Interviewer: The target is ferrous iron transport protein A from Actinomycetes: MGLWLGKPMRHTLQCMDADASTLAALPVGSRAVIETPLLDRARVRRLAELGLRAGTEVLVLHRTAGGGRVIAVQDARIALDRSTLRALPARSLPVGPA

The starting nanobody, numbered sequentially, is: QVKLEESGGGLVQAGGSLRLSCAASGSVSSLFLVGWFRQAPGKEREFVADITWRRGITYYADSVKGRFTIYRDNYKNTVYLQMNSLKPEDTAVYYCNAYGRKNWPSYWGQGTQVTVSS

Predicted structure:
Amino acid sequence: MGLWLGKPMRHTLQCMDADASTLAALPVGSRAVIETPLLDRARVRRLAELGLRAGTEVLVLHRTAGGGRVIAVQDARIALDRSTLRALPARSLPVGPA
Amino acid sequence: QVKLEESGGGLVQAGGSLRLSCAASGSVSSLFLVGWFRQAPGKEREFVADITWRRGITYYADSVKGRFTIYRDNYKNTVYLQMNSLKPEDTAVYYCNAYGRKNWPSYWGQGTQVTVSS
């Protein structure tokens, strides 16, 4: 709760900031760069084997039931459940024009 | 760089069938993914189905599985959506959408109306 003591970059509550800064919070069509997953070492390694590591660009393609999403990584589609999405910090990028 | 043109919409009775076409032109070798979204009046646009451009790997929304089939004709640069067992709930404007490789530029068609009467 110390982060809520008026720091300008964190006006929202900590838990709302965490949701707003993960893949779980991004709308369909969003581009983002992911950061290191907030998961145990083995799961971080398995995600990296799928191409999901810090610095990877992703696109949110559509939502699935239960709060999941299908995302693009390069030329692949990957389905992720909600709990995994909430553990993937992400920074939004501008949407490229058609 | 890529233009999408939909056709094949129309009025059909419940239980009937329609086939939508999405013809791609321009820099089509750069495409990654082509698919369909739909939007009914007063509702959000929703995903229907898509297909990868090179490998033809399909994915469907749960609401259309078993009734709709998406496929591609390599010679015509065209993606089709075969819609069978249509229901009034399928009534919407159907939009073709594509993403290109490298930074995923997005392309949209103008939409085609599908109306399913009771």

Designer: All structures and outcomes here are computed predictions, with no laboratory measurement behind them.

Interviewer: The first step changes the binder's Arg54 to His, Ile57 to Val, Arg101 to Asn and Tyr107 to Asp. What happens?

Designer: Arg54 has no stable partner, Ile57 makes a backbone hydrogen bond with target Arg77, and Arg101 and Tyr107 rest against target Asp75 and Ala98. The set is predicted to be deleterious. With no reliable pose, the cause is unclear, and the start remains the parent, the design we build on.

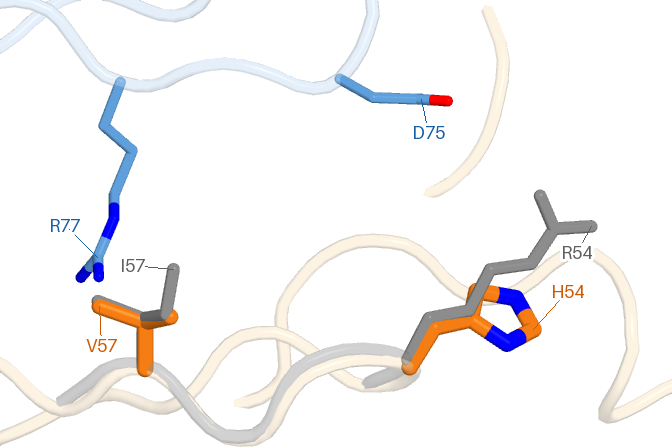
Ile57 to Val and Arg54 to His, overlaid on the parent's pose near target Asp75 and Arg77, with old side chains gray, new ones orange and target residues blue. Each close-up shows one of several predicted models, with close polar atoms joined by dashes; some don't hold up in repeat predictions, and the text doesn't count them.

Interviewer: What about Ser106 to Gly and Tyr107 to Ser, in CDR3?

Designer: Ser106 grazes target Ala98, while Tyr107 lies against it. This variant is predicted to bind much more weakly and cannot be placed reliably. Losing a ring and adding glycine may loosen the loop.

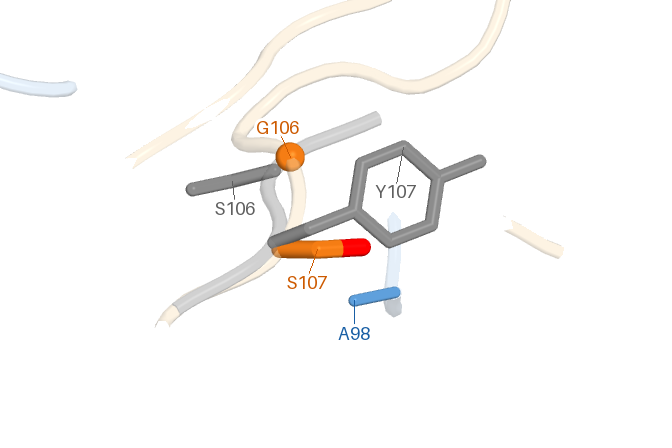
Tyr107 to Ser and Ser106 to Gly, overlaid on the parent's pose beside target Ala98.

Interviewer: And Asp50 to Glu, Tyr99 to Phe, Arg101 to Leu and Tyr107 to Phe?

Designer: Asp50 forms a salt bridge with target Arg77, Tyr99 covers target Leu59 and Leu61, and the other two meet target Asp75 and Ala98. Although mostly conservative, the mutations are predicted to be strongly deleterious together. No trustworthy pose emerges to explain why.

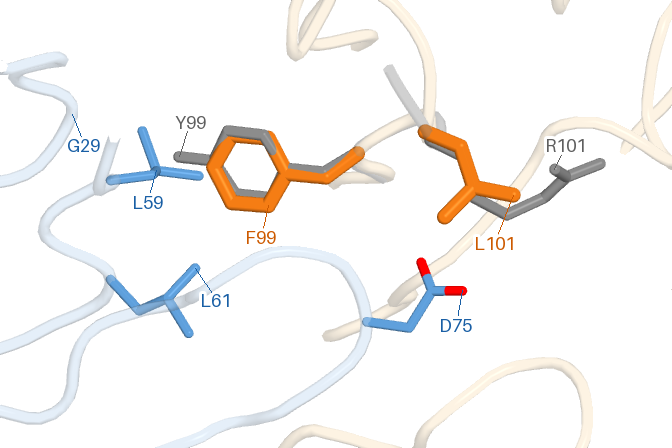
Tyr99 to Phe and Arg101 to Leu, overlaid on the parent's pose near target Gly29, Leu59, Leu61 and Asp75.

Interviewer: How do Leu33 to Asp and Asn103 to Tyr fare?

Designer: Leu33, in CDR1, sits against target Leu61 and Arg77, and Asn103 brushes target Arg31 and Glu57. Predicted binding is far weaker, with an uncertain pose. Burying a charge against the target's leucine could be costly, though the added tyrosine may also matter.

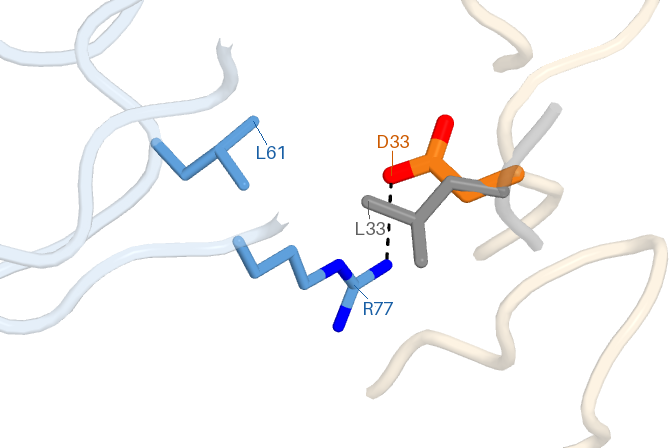
Leu33 to Asp, with target Leu61 and Arg77.

Interviewer: Next come Thr52 to Asp and Tyr99 to Leu.

Designer: Thr52, in CDR2, only skims target Arg77, while Tyr99 spans the two target leucines. The pair is predicted to be beneficial and gives us a new parent. Asp52 lies loosely by target Asp75 and Arg77, and Leu99 keeps target Leu59. Binder Arg55 and Asn103 gain hydrogen bonds involving backbone atoms, with target Asp75 and Arg31 respectively, while binder Tyr107 leaves target Ala98. The new bonds may help, but neither mutation can be credited alone.

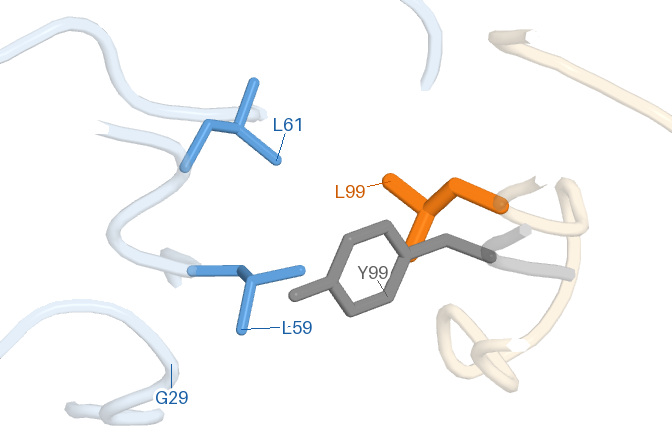
Tyr99 to Leu, with target Gly29, Leu59 and Leu61.

Interviewer: From there, what do Phe32 to Ile and Ser106 to Val do?

Designer: Phe32 leans on target Asp75 and Ala76, and Ser106 has no lasting contact. The change is predicted to be very deleterious, leaving no dependable pose. A branched side chain may be a poor substitute for the flat ring at 32.

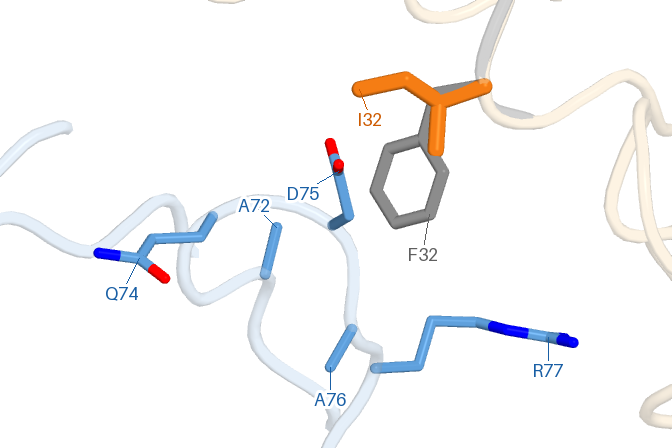
Phe32 to Ile, overlaid on the parent's pose near target Ala72, Gln74, Asp75, Ala76 and Arg77.

Interviewer: Take Phe32 to Ser, Ile57 to Leu, Arg101 to Ile and Trp104 to Met.

Designer: Phe32 and Ile57 have the contacts already described, and Arg101 now just grazes target Asp75. Trp104 covers target Glu57 to Leu59 and Ala72 to Gln74, hydrogen bonding to the Gln74 backbone. The variant is predicted to bind far more weakly and finds no convincing position. Removing two aromatic rings probably sacrifices too much packing.

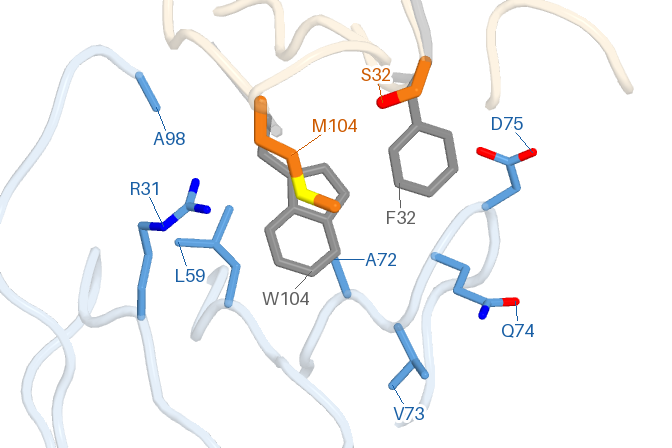
Trp104 to Met and Phe32 to Ser, overlaid on the parent's pose near target Arg31, Leu59, Ala72 to Asp75 and Ala98.

Interviewer: What about Asp50 to Trp with Asn103 to Ser?

Designer: Asp50 holds the salt bridge to target Arg77, and Asn103 the backbone hydrogen bond with target Arg31. This design is predicted to bind more tightly and becomes the parent. The pose moves, with Trp50 settling on target Gly29 and Leu61, and Ser103 retaining its bond. Framework residues Phe37 and Phe47 reach target Val95 and Val28, although binder Leu33 loses its packing. Glycine leaves room for a broad ring, so the added nonpolar contact plausibly outweighs the salt bridge.

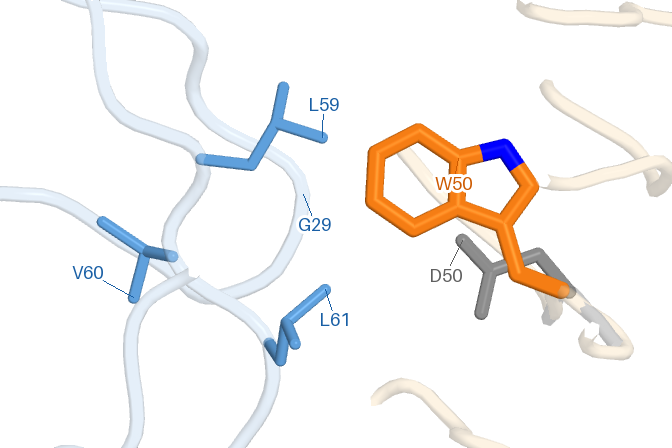
Asp50 to Trp near target Gly29, Leu59, Val60 and Leu61, with the old binder overlaid on the new pose.

Interviewer: Now Arg55 to Lys, Leu99 to Tyr, Lys102 to His and Ser106 to Asp?

Designer: Arg55 sits near the similarly charged target Arg77, and Leu99 touches target Leu59. Lys102 has a backbone hydrogen bond with target Asp75, and Ser106 brushes target Arg31. The combination is predicted to be beneficial, so it is carried forward. The restored Tyr99 reaches both Leu59 and Arg31 on the target, while the other three keep their predecessors' contacts. The larger ring may suit the shifted pose, and Asp106 may complement that arginine's charge.

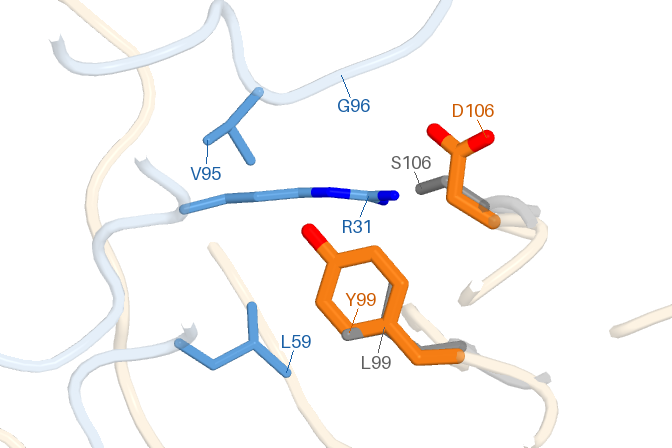
Leu99 to Tyr and Ser106 to Asp, with target Arg31, Leu59, Val95 and Gly96.

Interviewer: Then Trp50 to Asp, His102 to Arg, Trp104 to Tyr and Asp106 to Ser.

Designer: Trp50, His102 and Asp106 sit as just described. Trp104 spans target Arg31, Glu57 to Leu59, Ala72 and Val73, with hydrogen bonds to Arg31 and Asp75. Much weaker binding is predicted. The pose shifts and Asp50 regains target Arg77, but the framework loses target Val95. Tyr104 covers only target Leu59 and Ala72, Arg102 lacks the hydrogen bond, and Ser106 has no stable partner. Salt bridges apparently cannot replace that packing.

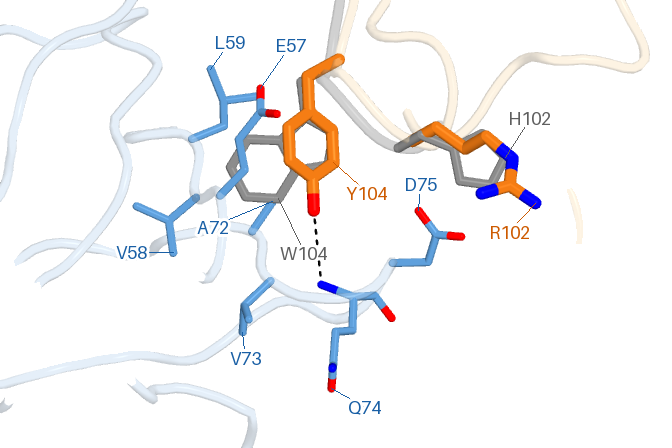
Trp104 to Tyr and His102 to Arg near target Glu57 to Leu59 and Ala72 to Asp75, with the old binder overlaid on the new pose.

Interviewer: How about Phe32 to Gly and Leu33 to Tyr?

Designer: Phe32 now rests on target Ala72 and Asp75, while Leu33 skims target Leu59 and Leu61. The pair is predicted to be highly deleterious. Tyr33 engages both leucines and Ala72, but Gly32 makes no steady contact, and binder His102 and Ser103 lose their backbone hydrogen bonds. Moving the ring along one position seems to disturb CDR3.

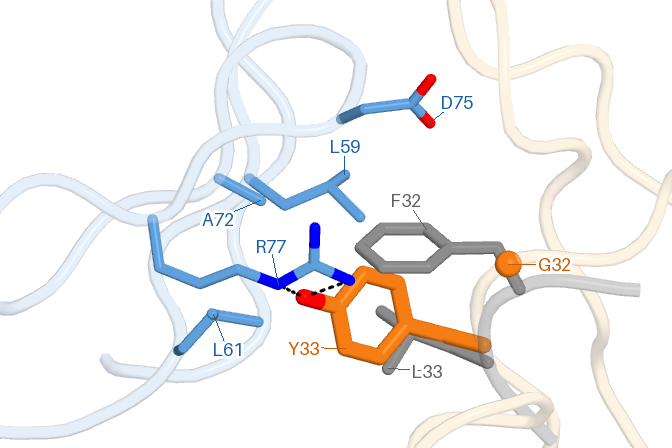
Leu33 to Tyr and Phe32 to Gly, with target Leu59, Leu61, Ala72, Asp75 and Arg77.

Interviewer: And Tyr99 to Arg with Trp104 to Tyr?

Designer: Both old rings contact target Arg31 and Leu59, with Trp104 extending well beyond. This variant is predicted to bind much more weakly. Arg99 puts positive charge beside target Arg31, Tyr104 covers less surface, and the backbone hydrogen bonds at binder positions 102 and 103 disappear. Repulsion and reduced packing could both contribute, despite a new salt bridge from Asp106 to target Arg31.

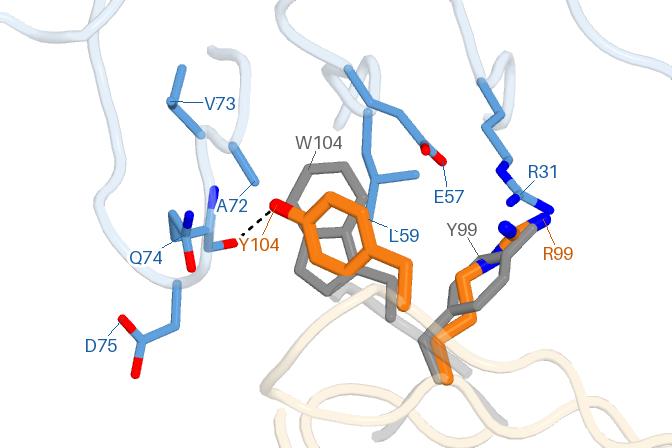
Trp104 to Tyr and Tyr99 to Arg, with target Arg31, Glu57, Leu59 and Ala72 to Asp75.

Interviewer: What if the mutations are just Trp50 to Asp and His102 to Arg?

Designer: Those residues supply the packing against target Gly29 and Leu61 and the backbone bond with target Asp75. Even with Trp104 retained, the pair is predicted to be strongly deleterious. Asp50 pairs with target Arg77, Arg102 has no stable partner, and the pose shifts. The framework phenylalanines lose target Val28, Gly29 and Val95, suggesting that Trp50 supports their placement.

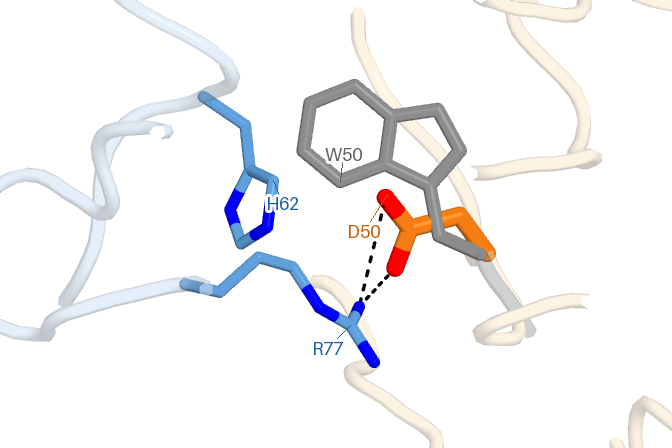
Trp50 to Asp near target His62 and Arg77, with the old binder overlaid on the new pose.

Interviewer: Suppose Trp50 to Asp and His102 to Arg are joined by Ser103 to Asn and Trp104 to Tyr.

Designer: Besides those same contacts, this involves Ser103's backbone bond with target Arg31 and Trp104's broad footprint. Predicted binding is far weaker, and no credible pose results. Losing both tryptophans is a likely cause.

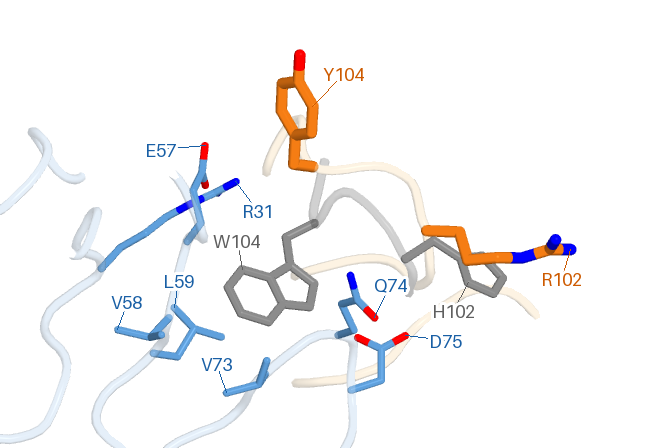
Trp104 to Tyr and His102 to Arg, overlaid on the parent's pose near target Arg31, Glu57 to Leu59 and Val73 to Asp75.

Interviewer: What about Trp50 to Asp with Trp104 to Phe?

Designer: The two tryptophans cover the patches around target Leu61 and Leu59, respectively. Replacing them is predicted to be very deleterious. Phe104 retains much of the packing and the backbone bond with target Arg31, but its ring cannot hydrogen bond to target Asp75. Asp50 returns to target Arg77 and the framework contacts are lost as the pose shifts, so position 50 may explain much of the drop.

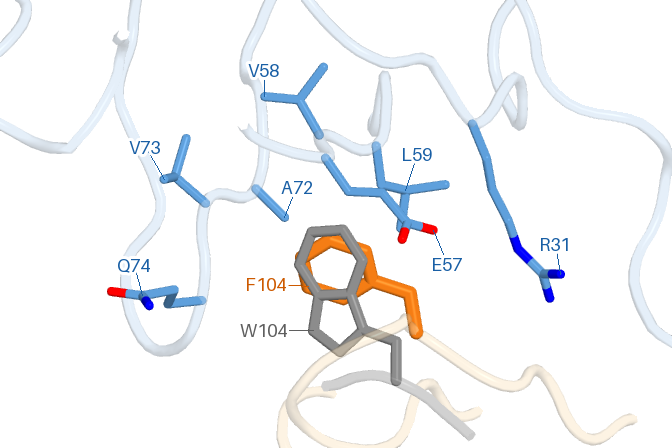
Trp104 to Phe, with target Arg31, Glu57 to Leu59 and Ala72 to Gln74.

Interviewer: Consider Phe32 to Arg, Tyr59 to Met, Tyr99 to Met and Trp104 to Lys.

Designer: Binder Tyr59 lies against target Leu61 and His62, and the other three rings cover the surface around target Arg31, Leu59 and Ala72. The result is predicted to bind far more weakly, without a reliable pose. Flexible chains, two of them charged, probably fit this largely nonpolar patch poorly.

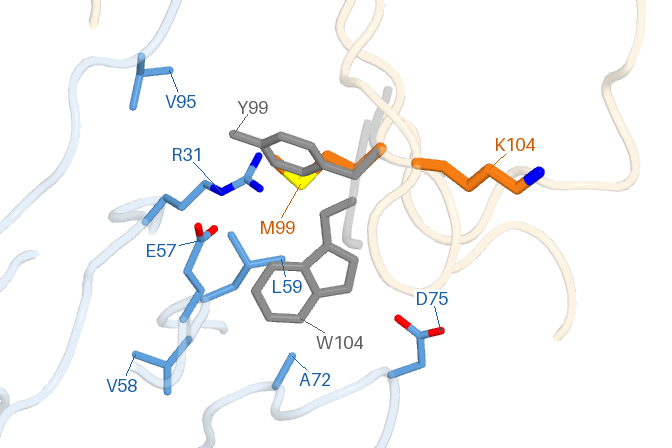
Trp104 to Lys and Tyr99 to Met, overlaid on the parent's pose near target Arg31, Glu57 to Leu59, Ala72, Asp75 and Val95.

Interviewer: And Tyr99 to Arg with Arg101 to Gln?

Designer: Tyr99 rests on target Arg31 and Leu59, while Arg101 only brushes target Asp75. These mutations are predicted to be strongly deleterious. Gln101 keeps that light contact, but Arg99 again neighbors target Arg31, and binder Ser103 and Trp104 lose their backbone bonds with it. Charge repulsion is the likely reason.

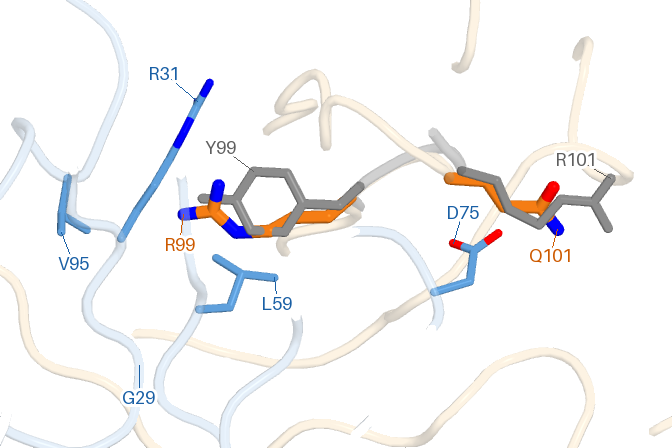
Tyr99 to Arg and Arg101 to Gln, with target Gly29, Arg31, Leu59, Asp75 and Val95.

Interviewer: Which design comes out best?

Designer: The current parent, carrying Asp50 to Trp, Thr52 to Asp, Arg55 to Lys, Lys102 to His, Asn103 to Ser and Ser106 to Asp. It is predicted to bind far more tightly than the start, with a confidently modelled interface: QVKLEESGGGLVQAGGSLRLSCAASGSVSSLFLVGWFRQAPGKEREFVAWIDWRKGITYYADSVKGRFTIYRDNYKNTVYLQMNSLKPEDTAVYYCNAYGRHSWPDYWGQGTQVTVSS

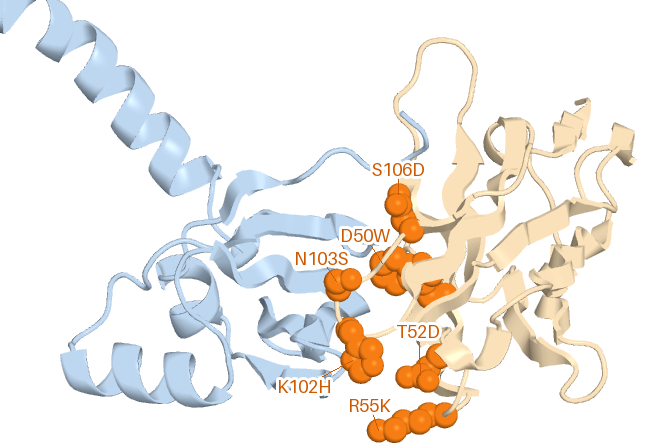
The final complex, with the target pale blue, the binder pale orange and side chains that differ from the start as orange spheres.

Interviewer: So what does this target want from a binder?

Designer: The predictions favor aromatic side chains across its strands, though every mutation came with others, so individual roles are inferred. Trp104 covers the area around target Leu59 and Ala72, flanked by Phe32 and Tyr99. Leucine also serves at 99 in the earlier pose. Trp50 and Tyr59 cover target Leu61, while framework Phe37, Phe47 and Trp108 extend the contact to target Val28 and Val95 to Pro97.

Around that core, the predictions favor acidic partners for arginines, with binder Asp52 meeting target Arg77 and binder Asp62 meeting target Arg63. They also favor backbone hydrogen bonds from binder positions 102 to 104 to target Asp75 and Arg31. They disfavor losing the ring at 32, shrinking either Trp50 or Trp104, and placing a positive charge at 99 beside target Arg31.